The target, the Rab-GAP TBC domain of human TBC domain-containing protein kinase-like protein: DIPPLMRGLTWAALLGVEGAIHAKYDAIDKDTPIPTDRQIEVDIPRCHQYDELLSSPEGHAKFRRVLKAWVVSHPDLVYWQGLDSLCAPFLYLNFNNEALAYACMSAFIPKYLYNFFLKDNSHVIQEYLTVFSQMIAFHDPELSNHLNEIGFIPDLYAIPWFLTMFTHVFPLHKIFHLWDTLLLGN

The starting binder, a nanobody (VHH): EVQLLESGGGEVQPGGSLRLSCAASGFAVIGSLMSWYRQAPGKQREWVSIIAPFNIIHYAESVKGRFTISRDNAKNTLYLQMSSLRAEDTAVYYCARARGYGDPRDPDAYDYWGQGTLVTVKP

Modelled complex:
């Protein structure tokens, strides 16, 4: 386990964040309007709305800036619904250091989510979902049977799970432990 | 402001076809989880089909093989191509954007809805 006070810096190190992060972040144009601004505004209020820090006006302003910076600096990538939820752990841990939150998010996405951004990735995603369903059936048949009984359709639920690396499903304190394990295992 | 505007409804003979459109503004359809729902008179709103990011598509059993969901990213528009229409397909059809969490077949998982377009299949 990573000590809570060290988690922000430890994640940055594990993600290989280095160099002039403040200069890079400050250089990104966060003020000129872009079409994606509307979607960011729609998504932010729905993100972790029960967390006092992230749901505050200051938290929303930081979300807006970090997400906008990501969109502006990655013009070949598609903003997807749930990217704000993916951003949330980095912003929470680095609430007073937006540049570090941005740098960590920017390193995380290509490392763990690269295949979702390929132009023709539908067959890869279907493979992930098939393997995921088979692993559940093999390792936890009781859960698998229950999911079948209630009509669970893996594609409909698992895509949001993978696109947000479970940040849409679990509260932040559980995400911290899950992502600690993820980052340490790589 | 998010807006969803359905069109293309009308009257059709049994076995006929219609294409419904849902013009979206305030967000990009390509990155969103979008569904069609329908509501027949006196009945609950019923899930029809969903298209998710990366072209993951599913249909309700009652329409599988007859309806096709699609989108045009350049026009930011969602479509439902309906064929082999039956009397039981008569309903007001709605497009909706999912919140991204919860059961996509539950209307409570959706926070933006269009006003609907009426499809009537004549006897």
């Amino acid at each position: 386990d990573i000590p809570p006070l060290m988690r922000g810096l430890t994640w940055a190190a594990l993600l290989g964040v280095e160099g002039a992060i403040h200069a890079k972040y400050d250089a990104i144009d966060k003020d000129t309007p872009i079409p994606t601004d509307r979607q960011i505004e729609v998504d932010i209020p729905r993100c972790h709305q029960y967390d006092e820090l992230l749901s505050s006006p200051e938290g929303h302003a930081k979300f807006r800036r970090v997400l906008k910076a990501w969109v502006v600096s990655h013009p070949d990538l598609v903003y997807w619904q749930g990217l704000d939820s993916l951003c949330a752990p980095f912003l929470y841990l680095n609430f007073n250091n937006e540049a570090l939150a941005y740098a960590c998010m920017s390193a995380f996405i290509p490392k763990y989510l690269y295949n979702f951004f390929l132009k023709d990735n539908s067959h890869v995603i279907q493979e992930y979902l098939t393997v995921f369903s088979q692993m559940i059936a093999f390792h936890d048949p009781e859960l698998s049977n229950h999911l079948n009984e209630i009509g669970f359709i893996p594609d409909l639920y698992a895509i949001p799970w993978f696109l947000t690396m479970f940040t849409h499903v679990f509260p932040l304190h559980k995400i911290f432990h899950l992502w600690d394990t993820l980052l340490l295992g790589n | 402001e998010v807006q969803l505007l359905e069109s293309g409804g009308g009257e059709v003979q049994p076995g006929g076809s219609l294409r419904l459109s849902c013009a979206a503004s305030g967000f990009a359809v390509i990155g969103s989880l979008m569904s069609w729902y329908r509501q027949a008179p006196g009945k609950q709103r019923e899930w029809v089909s969903i298209i998710a990011p990366f072209n993951i598509i599913h249909y309700a059993e009652s329409v599988k093989g007859r309806f096709t969901i699609s989108r045009d990213n350049a026009k930011n528009t969602l479509y439902l191509q309906m064929s082999s229409l039956r009397a039981e397909d008569t309903a007001v059809y709605y497009c909706a954007r999912a919140r991204g969490y919860g059961d996509p077949r539950d209307p409570d998982a959706y926070d933006y809805w269009g006003q609907g377009t009426l499809v009537t299949v004549k006897p």

The site is mostly helical. One side is polar, with target residues Gln39, Asp43 and Arg46 near a loop carrying Trp80 and Gln81. The other is largely hydrophobic, formed by target Phe116, Phe117, Leu156, Tyr157, Ile159, Pro160 and Leu163. The nanobody starts with CDR1 on the polar side, CDR2 on the hydrophobic side and CDR3 reaching both.

Numbering runs sequentially along each chain and follows no antibody scheme. All structures and outcomes here are computed, reflecting how a structure prediction model rates each interface, and none is measured. Every trial edits the incumbent, the best binder so far.

## Trial 1: Arg99→Asn

Arg99, in CDR3, makes a backbone hydrogen bond to target Gln81. With asparagine there, the design scores level with the incumbent and is not kept. Asn99 only grazes Gln81, while binder Glu1 gains a salt bridge to target Arg38. The original bond appears dispensable, or at least easily offset.

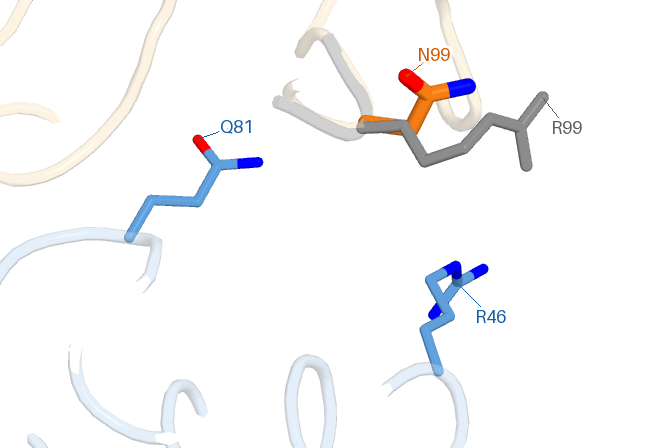
Arg99→Asn beside target Arg46 and Gln81, with the old side chain gray, the new one orange and target residues blue. Dashes in these pictures mark polar contacts in a single prediction; the text goes by what most predictions agree on, which may be fewer bonds.

## Trial 2: Gly102→Leu + Asp103→Val + Arg105→Gln

In CDR3, Gly102 brushes target Tyr157, Asp103 rests against it, and Arg105 hydrogen-bonds to the backbone of target Gly151. Predicted binding is about the same, so the incumbent stays. Leu102 reaches target Pro160, Val103 keeps the Tyr157 contact, and Gln105 lies against target Leu156. The added packing may simply balance the lost hydrogen bond.

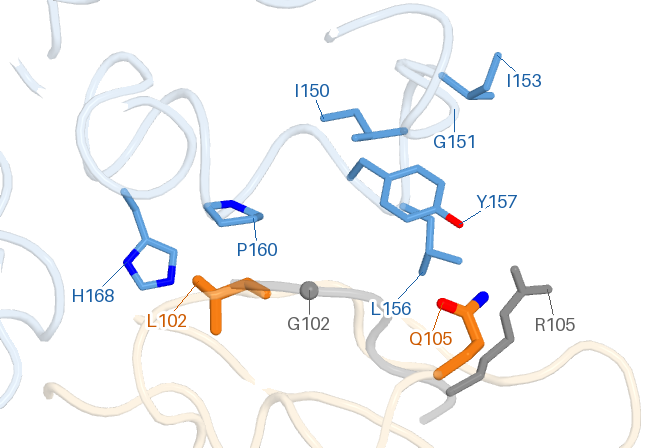
Arg105→Gln and Gly102→Leu with target Gly151, Leu156, Tyr157 and Pro160.

## Trial 3: Phe54→Leu + Arg97→Glu + Asp103→Met

Phe54 of CDR2 sits against target Phe116 and Leu163. In CDR3, Arg97 forms a salt bridge with target Asp43, and Asp103 touches target Tyr157. The combination is predicted to diminish binding and is dropped. The binder cannot be placed reliably, so there are no new contacts to read. Glutamate facing Asp43 would plausibly be repelled, but the other edits may share the blame.

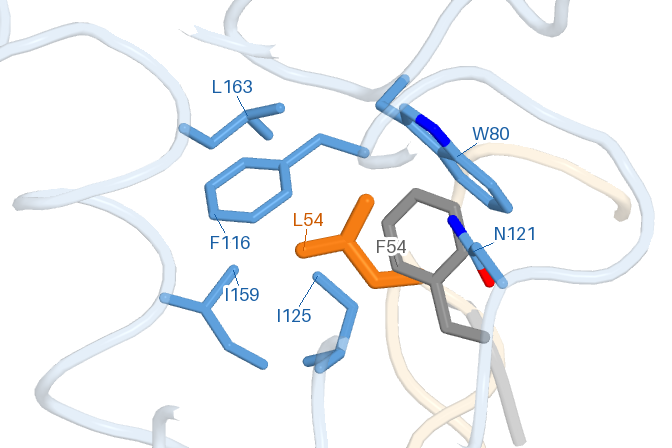
Phe54→Leu with target Trp80, Phe116, Ile159 and Leu163.

## Trial 4: His58→Phe + Arg99→Ala + Tyr101→Asp

His58 of CDR2 contacts target Ile153, Asp155 and Leu156. In CDR3, Arg99 bonds to target Gln81 and Tyr101 leans on target His168. This variant roughly ties with the incumbent, which remains. Phe58 trades Ile153 for target Ile159, Ala99 loses the Gln81 bond, and Asp101 adds a backbone hydrogen bond to His168. These positions seem tolerant, though opposing effects could be cancelling.

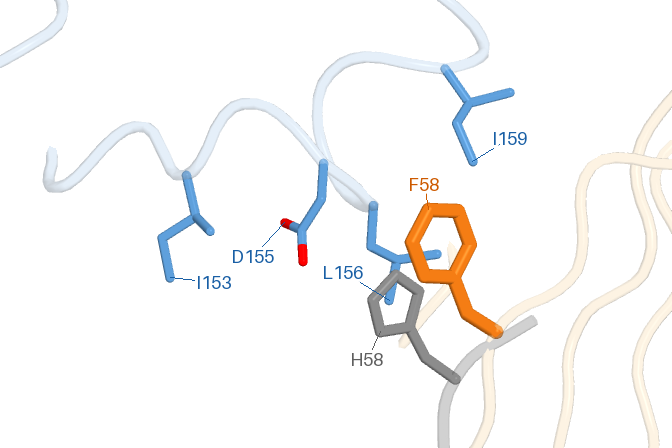
His58→Phe with target Ile153, Asp155, Leu156 and Ile159.

## Trial 5: Pro53→Ser + His58→Leu + Arg97→Tyr

In CDR2, Pro53 touches target Leu163 and His58 lies by target Asp155 and Leu156, while Arg97 of CDR3 pairs with target Asp43. The design scores far below the incumbent and is discarded. No dependable binding geometry emerges. Losing the salt bridge is one possible cause, and loosening CDR2 by removing its rigid proline is another.

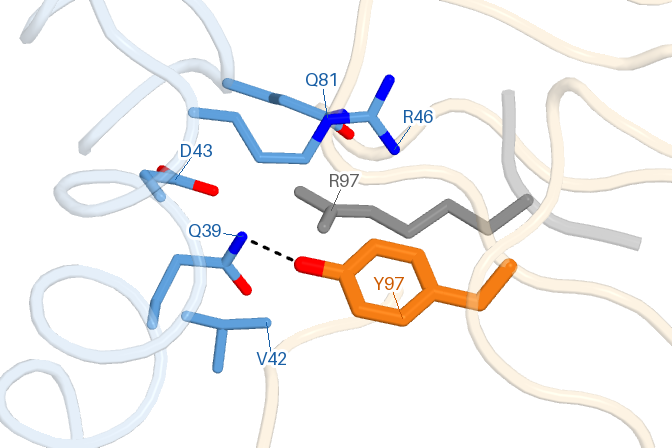
Arg97→Tyr with target Gln39, Asp43, Arg46 and Gln81.

## Trial 6: Ala28→Tyr + Gly100→Thr + Asp111→Arg

Ala28 of CDR1 makes a backbone hydrogen bond to target Gln39. In CDR3, Gly100 skims the surface and Asp111 forms a salt bridge with target Arg46. The edits leave predicted binding essentially unchanged and are not adopted. Tyr28 adds contact with target Pro35, Thr100 finds no lasting partner, and Arg111 puts a positive charge beside Arg46. Tolerance of this charge reversal suggests that the Asp111 bridge contributes little.

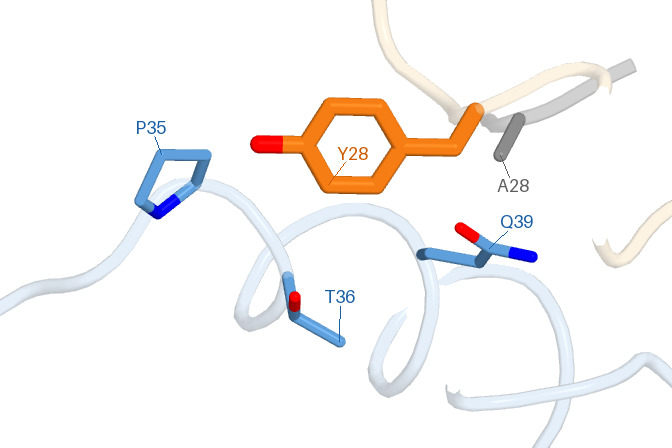
Ala28→Tyr with target Pro35, Thr36 and Gln39.

## Trial 7: Ala28→Leu + Tyr101→Phe + Asp111→Ala

Binder Ala28 bonds to target Gln39, Tyr101 rests on target His168, and Asp111 pairs with target Arg46. Together the edits are predicted to stabilize the complex, and this design becomes the incumbent.

Leu28 keeps the backbone bond and reaches target Pro35. Phe101 settles among target Gln81, Pro160, Thr164 and His168, while Ala111 gives up the salt bridge. Binder Ser32 also gains a hydrogen bond to Gln39. Without a hydroxyl to satisfy, the ring at 101 may be easier to bury, although no single edit can be credited.

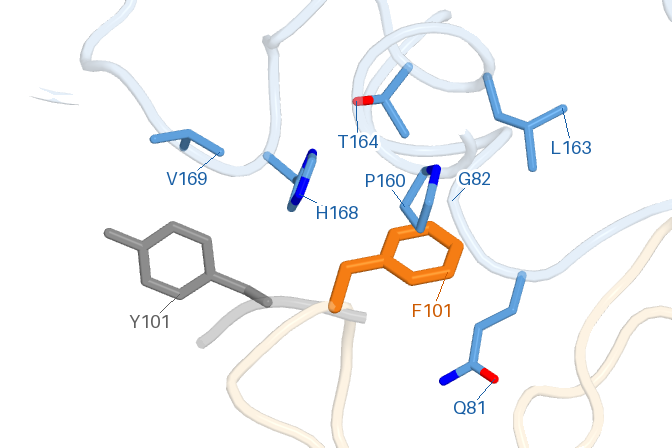
Tyr101→Phe with target Gln81, Pro160, Thr164 and His168.

## Trial 8: Phe27→Thr + Ile30→Trp + Phe54→Tyr

In CDR1, Phe27 lightly meets target Gln39 and Ile30 touches target Val78. Phe54 of CDR2 lies against target Phe116, Phe117 and Leu163. The variant is predicted to bind far worse and is rejected. Its placement is too uncertain to assign contacts. Tryptophan might crowd Val78, threonine might unsettle CDR1, or the tyrosine hydroxyl might suit its hydrophobic surroundings poorly.

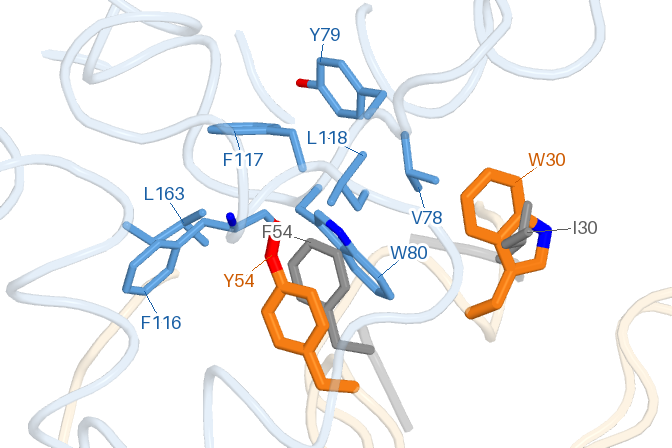
Phe54→Tyr and Ile30→Trp with target Val78, Trp80, Phe116 and Phe117.

## Trial 9: Leu33→Ile + Ala52→Phe + Ile56→Leu

Leu33 of CDR1 makes a backbone hydrogen bond to target Gln81. In CDR2, Ala52 has no consistent partner and Ile56 touches target Ile159. The result scores above the incumbent, and all three edits are carried forward.

Ile33 keeps the bond and also packs against Gln81. Phe52 covers target Ile159 and Pro160, and Leu56 extends to target Phe116 and Ile125. A reasonable inference is that the binder now buries more of the hydrophobic face, including surface that alanine is too short to reach. The individual contributions are not separated.

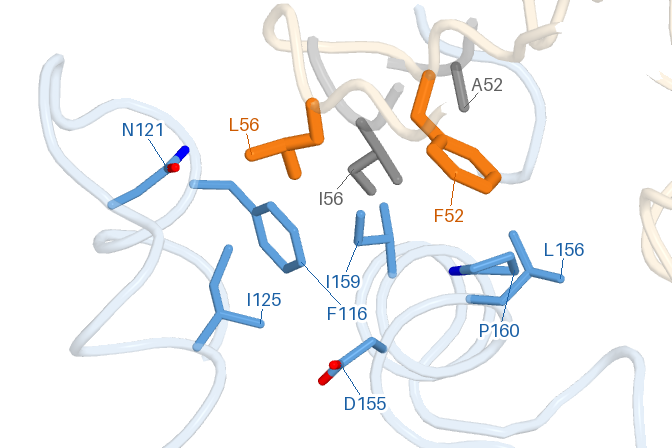
Ile56→Leu and Ala52→Phe with target Phe116, Ile125, Ile159 and Pro160.

## Trial 10: Ser32→Gly

Ser32 of CDR1 hydrogen-bonds to target Gln39. This single edit is predicted to diminish binding sharply, so serine stays. Gly32 only brushes target Trp80 and Gln81, and the losses spread along the loop: binder Leu28 loses its bond to Gln39, and binder Ile30 leaves target Val78. Serine probably helps hold CDR1 in place, whereas glycine both removes the hydroxyl and makes the backbone more flexible.

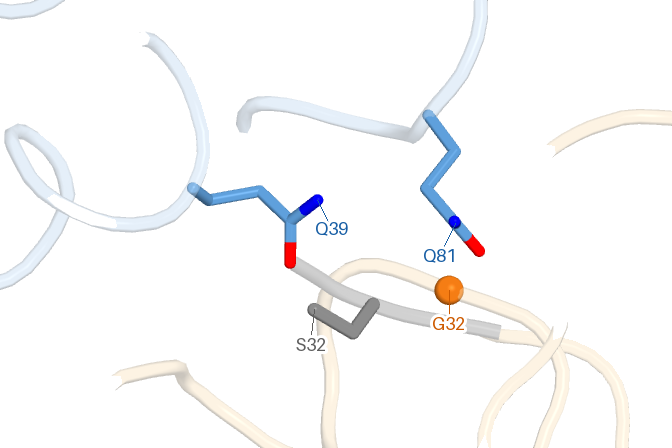
Ser32→Gly with target Gln39 and Gln81.

## Trial 11: Phe54→Val + Arg97→Lys + Phe101→Asp

Binder Phe54 nestles among target Trp80, Phe116, Phe117 and Leu163. Arg97 pairs with target Asp43, and Phe101 spans the surface from target Gln81 to Pro160 and His168. The set is predicted to destabilize the complex and is not kept. Val54 loses Trp80, Lys97 makes no salt bridge, and Asp101 retains only His168. Any of these losses could matter, and the lysine suggests that positive charge alone does not secure the Asp43 pairing.

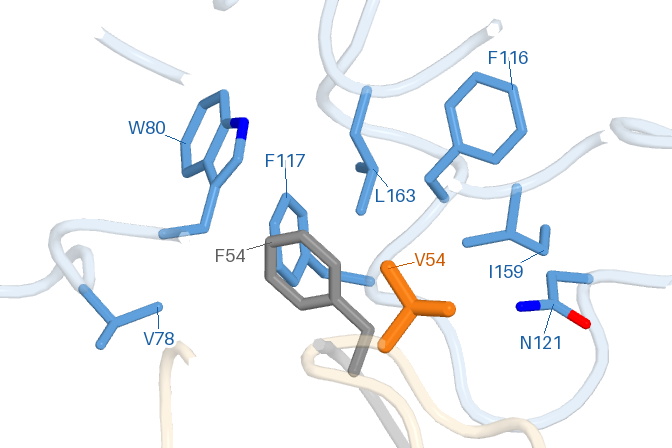
Phe54→Val with target Trp80, Phe116, Phe117 and Leu163.

## Trial 12: Ile33→Asn + Phe52→Ala + Leu56→Ile

Binder Ile33 touches target Gln81, Phe52 covers target Ile159 and Pro160, and Leu56 meets target Phe116, Ile125 and Ile159. The design scores below the incumbent, which stands. Asn33 exchanges packing for another hydrogen bond to Gln81, while Ala52 and Ile56 touch only Ile159. The new polar bond apparently cannot make up for reduced hydrophobic coverage.

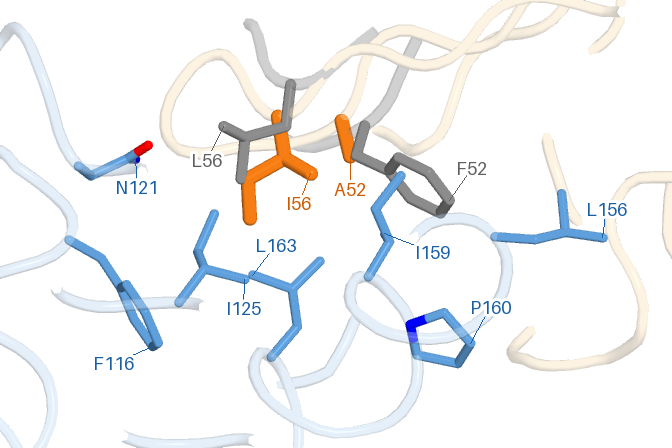
Leu56→Ile and Phe52→Ala with target Phe116, Ile125, Ile159 and Pro160.

## Trial 13: Leu56→Ile + His58→Phe + Phe101→Lys

In CDR2, Leu56 lies on target Phe116, Ile125 and Ile159, and His58 on target Asp155 and Leu156. Phe101 of CDR3 covers its patch around target Pro160. Predicted binding holds steady, and the incumbent is retained. Ile56 swaps Ile125 for target Asn121, Phe58 adds Ile159, and Lys101 keeps only target His168. Either the ring at 101 matters less than its contacts imply, or the other edits compensate.

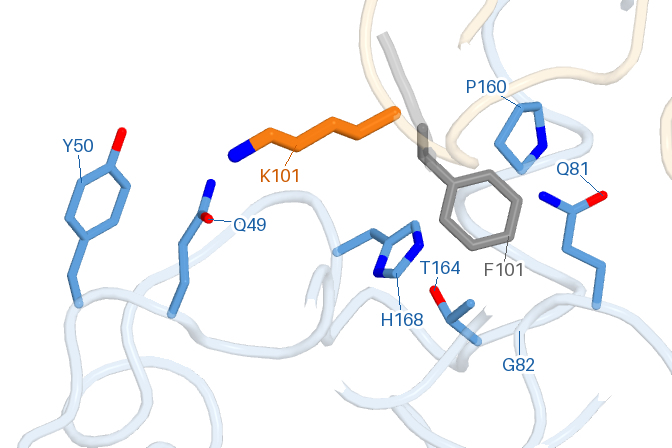
Phe101→Lys with target Gln81, Pro160, Thr164 and His168.

## Trial 14: Phe52→Val + Pro53→Trp + Arg105→Val

Binder Phe52 rests on target Ile159 and Pro160, and Pro53 on target Trp80 and Leu163. Arg105 of CDR3 now touches target Leu156 and hydrogen-bonds to target Tyr157. This variant is predicted to bind worse and is set aside. Trp53 makes broad contact, including Ile159 and Pro160, but Val52 hardly reaches the target and Val105 disengages. Binder Phe54 also loses target Phe117 and Leu163, so the bulky tryptophan may gain its contacts at a neighbor's expense.

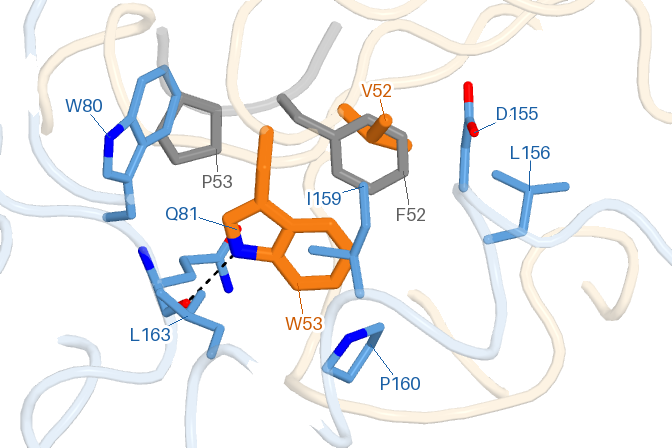
Pro53→Trp and Phe52→Val with target Trp80, Ile159, Pro160 and Leu163.

## Trial 15: Phe54→Tyr + Gly102→Tyr + Pro104→Asn

Binder Phe54 occupies the cluster of target Trp80, Phe116, Phe117 and Leu163. In CDR3, Gly102 grazes target Tyr157, and Pro104 lies on target Leu156 and Tyr157. The edits are predicted to diminish binding, and none is kept. Tyr54 loses Trp80 and Leu163, Tyr102 packs against Tyr157, and Asn104 loses Leu156. Placing polar groups on hydrophobic surface at 54 and 104 is a likely cost.

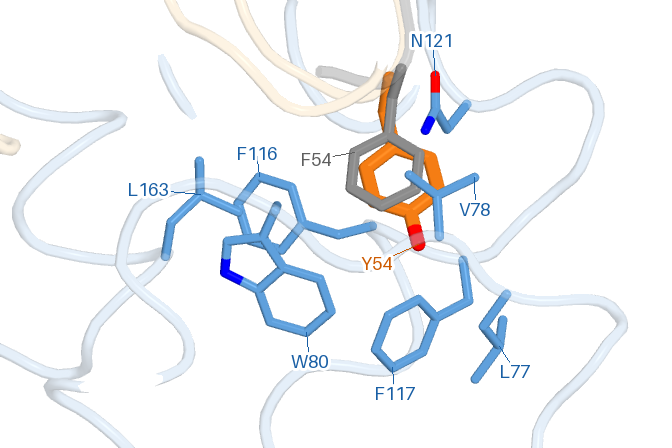
Phe54→Tyr with target Trp80, Phe116, Phe117 and Leu163.

## Trial 16: Phe52→Tyr + Ala98→Gly + Arg105→Glu

Binder Phe52 covers target Ile159 and Pro160. In CDR3, Ala98 makes a backbone hydrogen bond to target Gln81, and Arg105 engages target Leu156 and Tyr157. The design scores on a par with the incumbent and does not replace it. Tyr52 and Gly98 preserve their predecessors' contacts, while Glu105 largely lets go. Position 52 seems to accept either ring, and the Arg105 contacts appear to be minor.

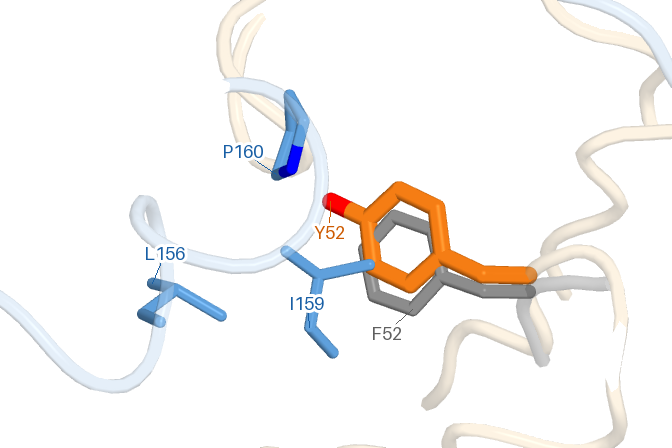
Phe52→Tyr with target Leu156, Ile159 and Pro160.

## Trial 17: His58→Val

His58 of CDR2 sits against target Asp155 and Leu156. Valine alone is predicted to boost binding, giving a new incumbent. Val58 touches the same residues, and binder Phe54 gains a backbone hydrogen bond to target Asn121. That bond also appears in trials 4 and 16 without a net benefit, so the contacts do not clearly explain the gain. A compact, β-branched side chain may simply fit this spot better.

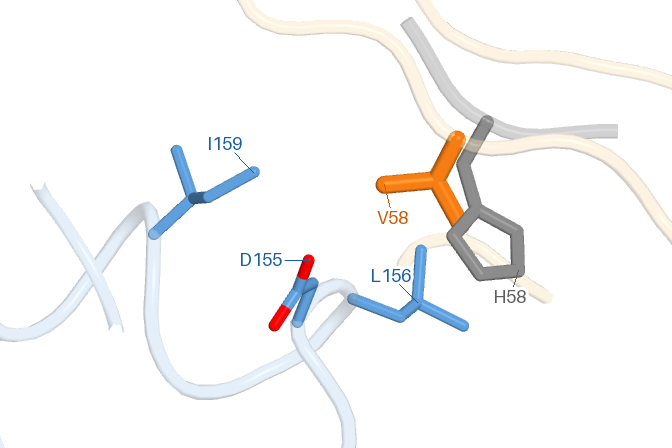
His58→Val with target Asp155, Leu156 and Ile159.

## Trial 18: Leu56→Tyr

Leu56 of CDR2 now contacts target Phe116 and Ile159. The edit is predicted to be roughly neutral, and leucine stays. Tyr56 keeps Ile159, reaches target Ile125 and Gln126, and hydrogen-bonds to target Asp155. However, binder Phe52 loses target Leu163 and binder Phe54 loses Phe116, which may cancel those gains.

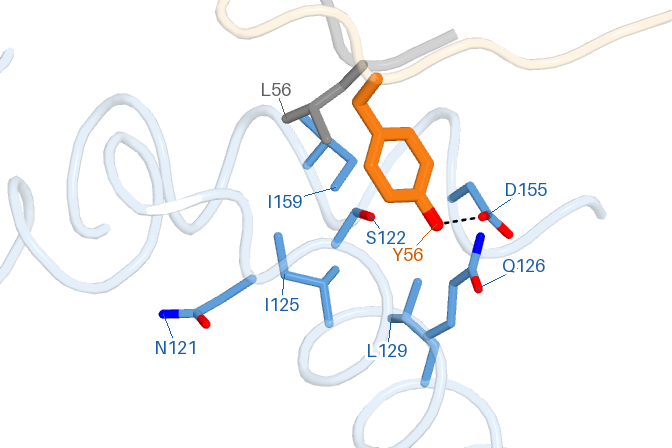
Leu56→Tyr with target Ile125, Gln126, Asp155 and Ile159.

## Trial 19: Leu56→Ile

Binder Leu56, still against target Phe116 and Ile159, is exchanged for its isomer. The variant is predicted to bind about equally well and is not adopted. Ile56 touches target Asn121, Ile125 and Ile159. Every side chain tried here retains Ile159, which suggests that covering it matters more than exact shape.

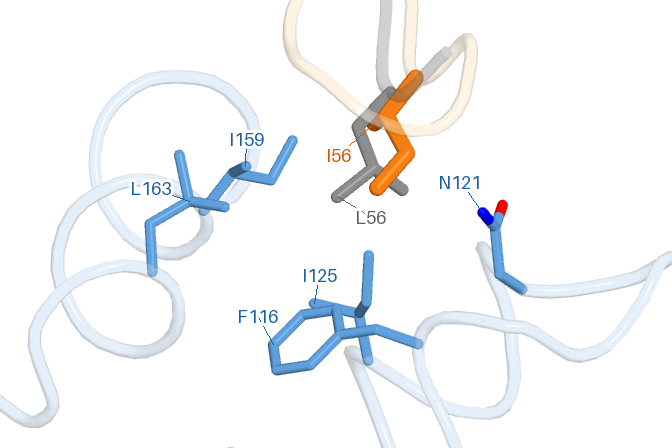
Leu56→Ile with target Phe116, Asn121, Ile125 and Ile159.

## The final design

The best design overall, from trial 17: EVQLLESGGGEVQPGGSLRLSCAASGFLVIGSIMSWYRQAPGKQREWVSIIFPFNLIVYAESVKGRFTISRDNAKNTLYLQMSSLRAEDTAVYYCARARGFGDPRDPDAYAYWGQGTLVTVKP

It carries Ala28→Leu + Leu33→Ile + Ala52→Phe + Ile56→Leu + His58→Val + Tyr101→Phe + Asp111→Ala. It scores far above the starting nanobody, although confidence in its predicted interface is only moderate.

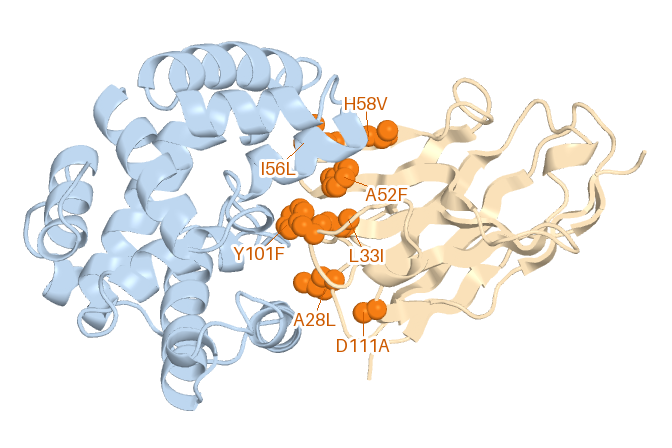
The final complex, with the target pale blue, the binder pale orange and side chains that differ from the start as orange spheres.

## What this target wants from a binder

The predictions favor a hydrophobic CDR2: an aromatic ring at 52 over target Ile159 and Pro160, proline at 53, and phenylalanine at 54 among target Trp80, Phe116, Phe117 and Leu163. These preferences are inferred from combined edits. Single edits favor valine over histidine at 58 and allow leucine, isoleucine or tyrosine at 56.

On the polar side, the predictions favor binder Ser32 bonded to target Gln39, backbone hydrogen bonds to target Gln81, and binder Arg97 paired with target Asp43. Leucine at 28, isoleucine at 33 and phenylalanine at 101 belong to favorable combinations, while the salt bridge to target Arg46 appears optional.

The clearest thing to avoid is glycine at binder position 32. Every design that replaces Pro53, Phe54 or Arg97, or shrinks Phe52, also scores below its incumbent, though always alongside other edits.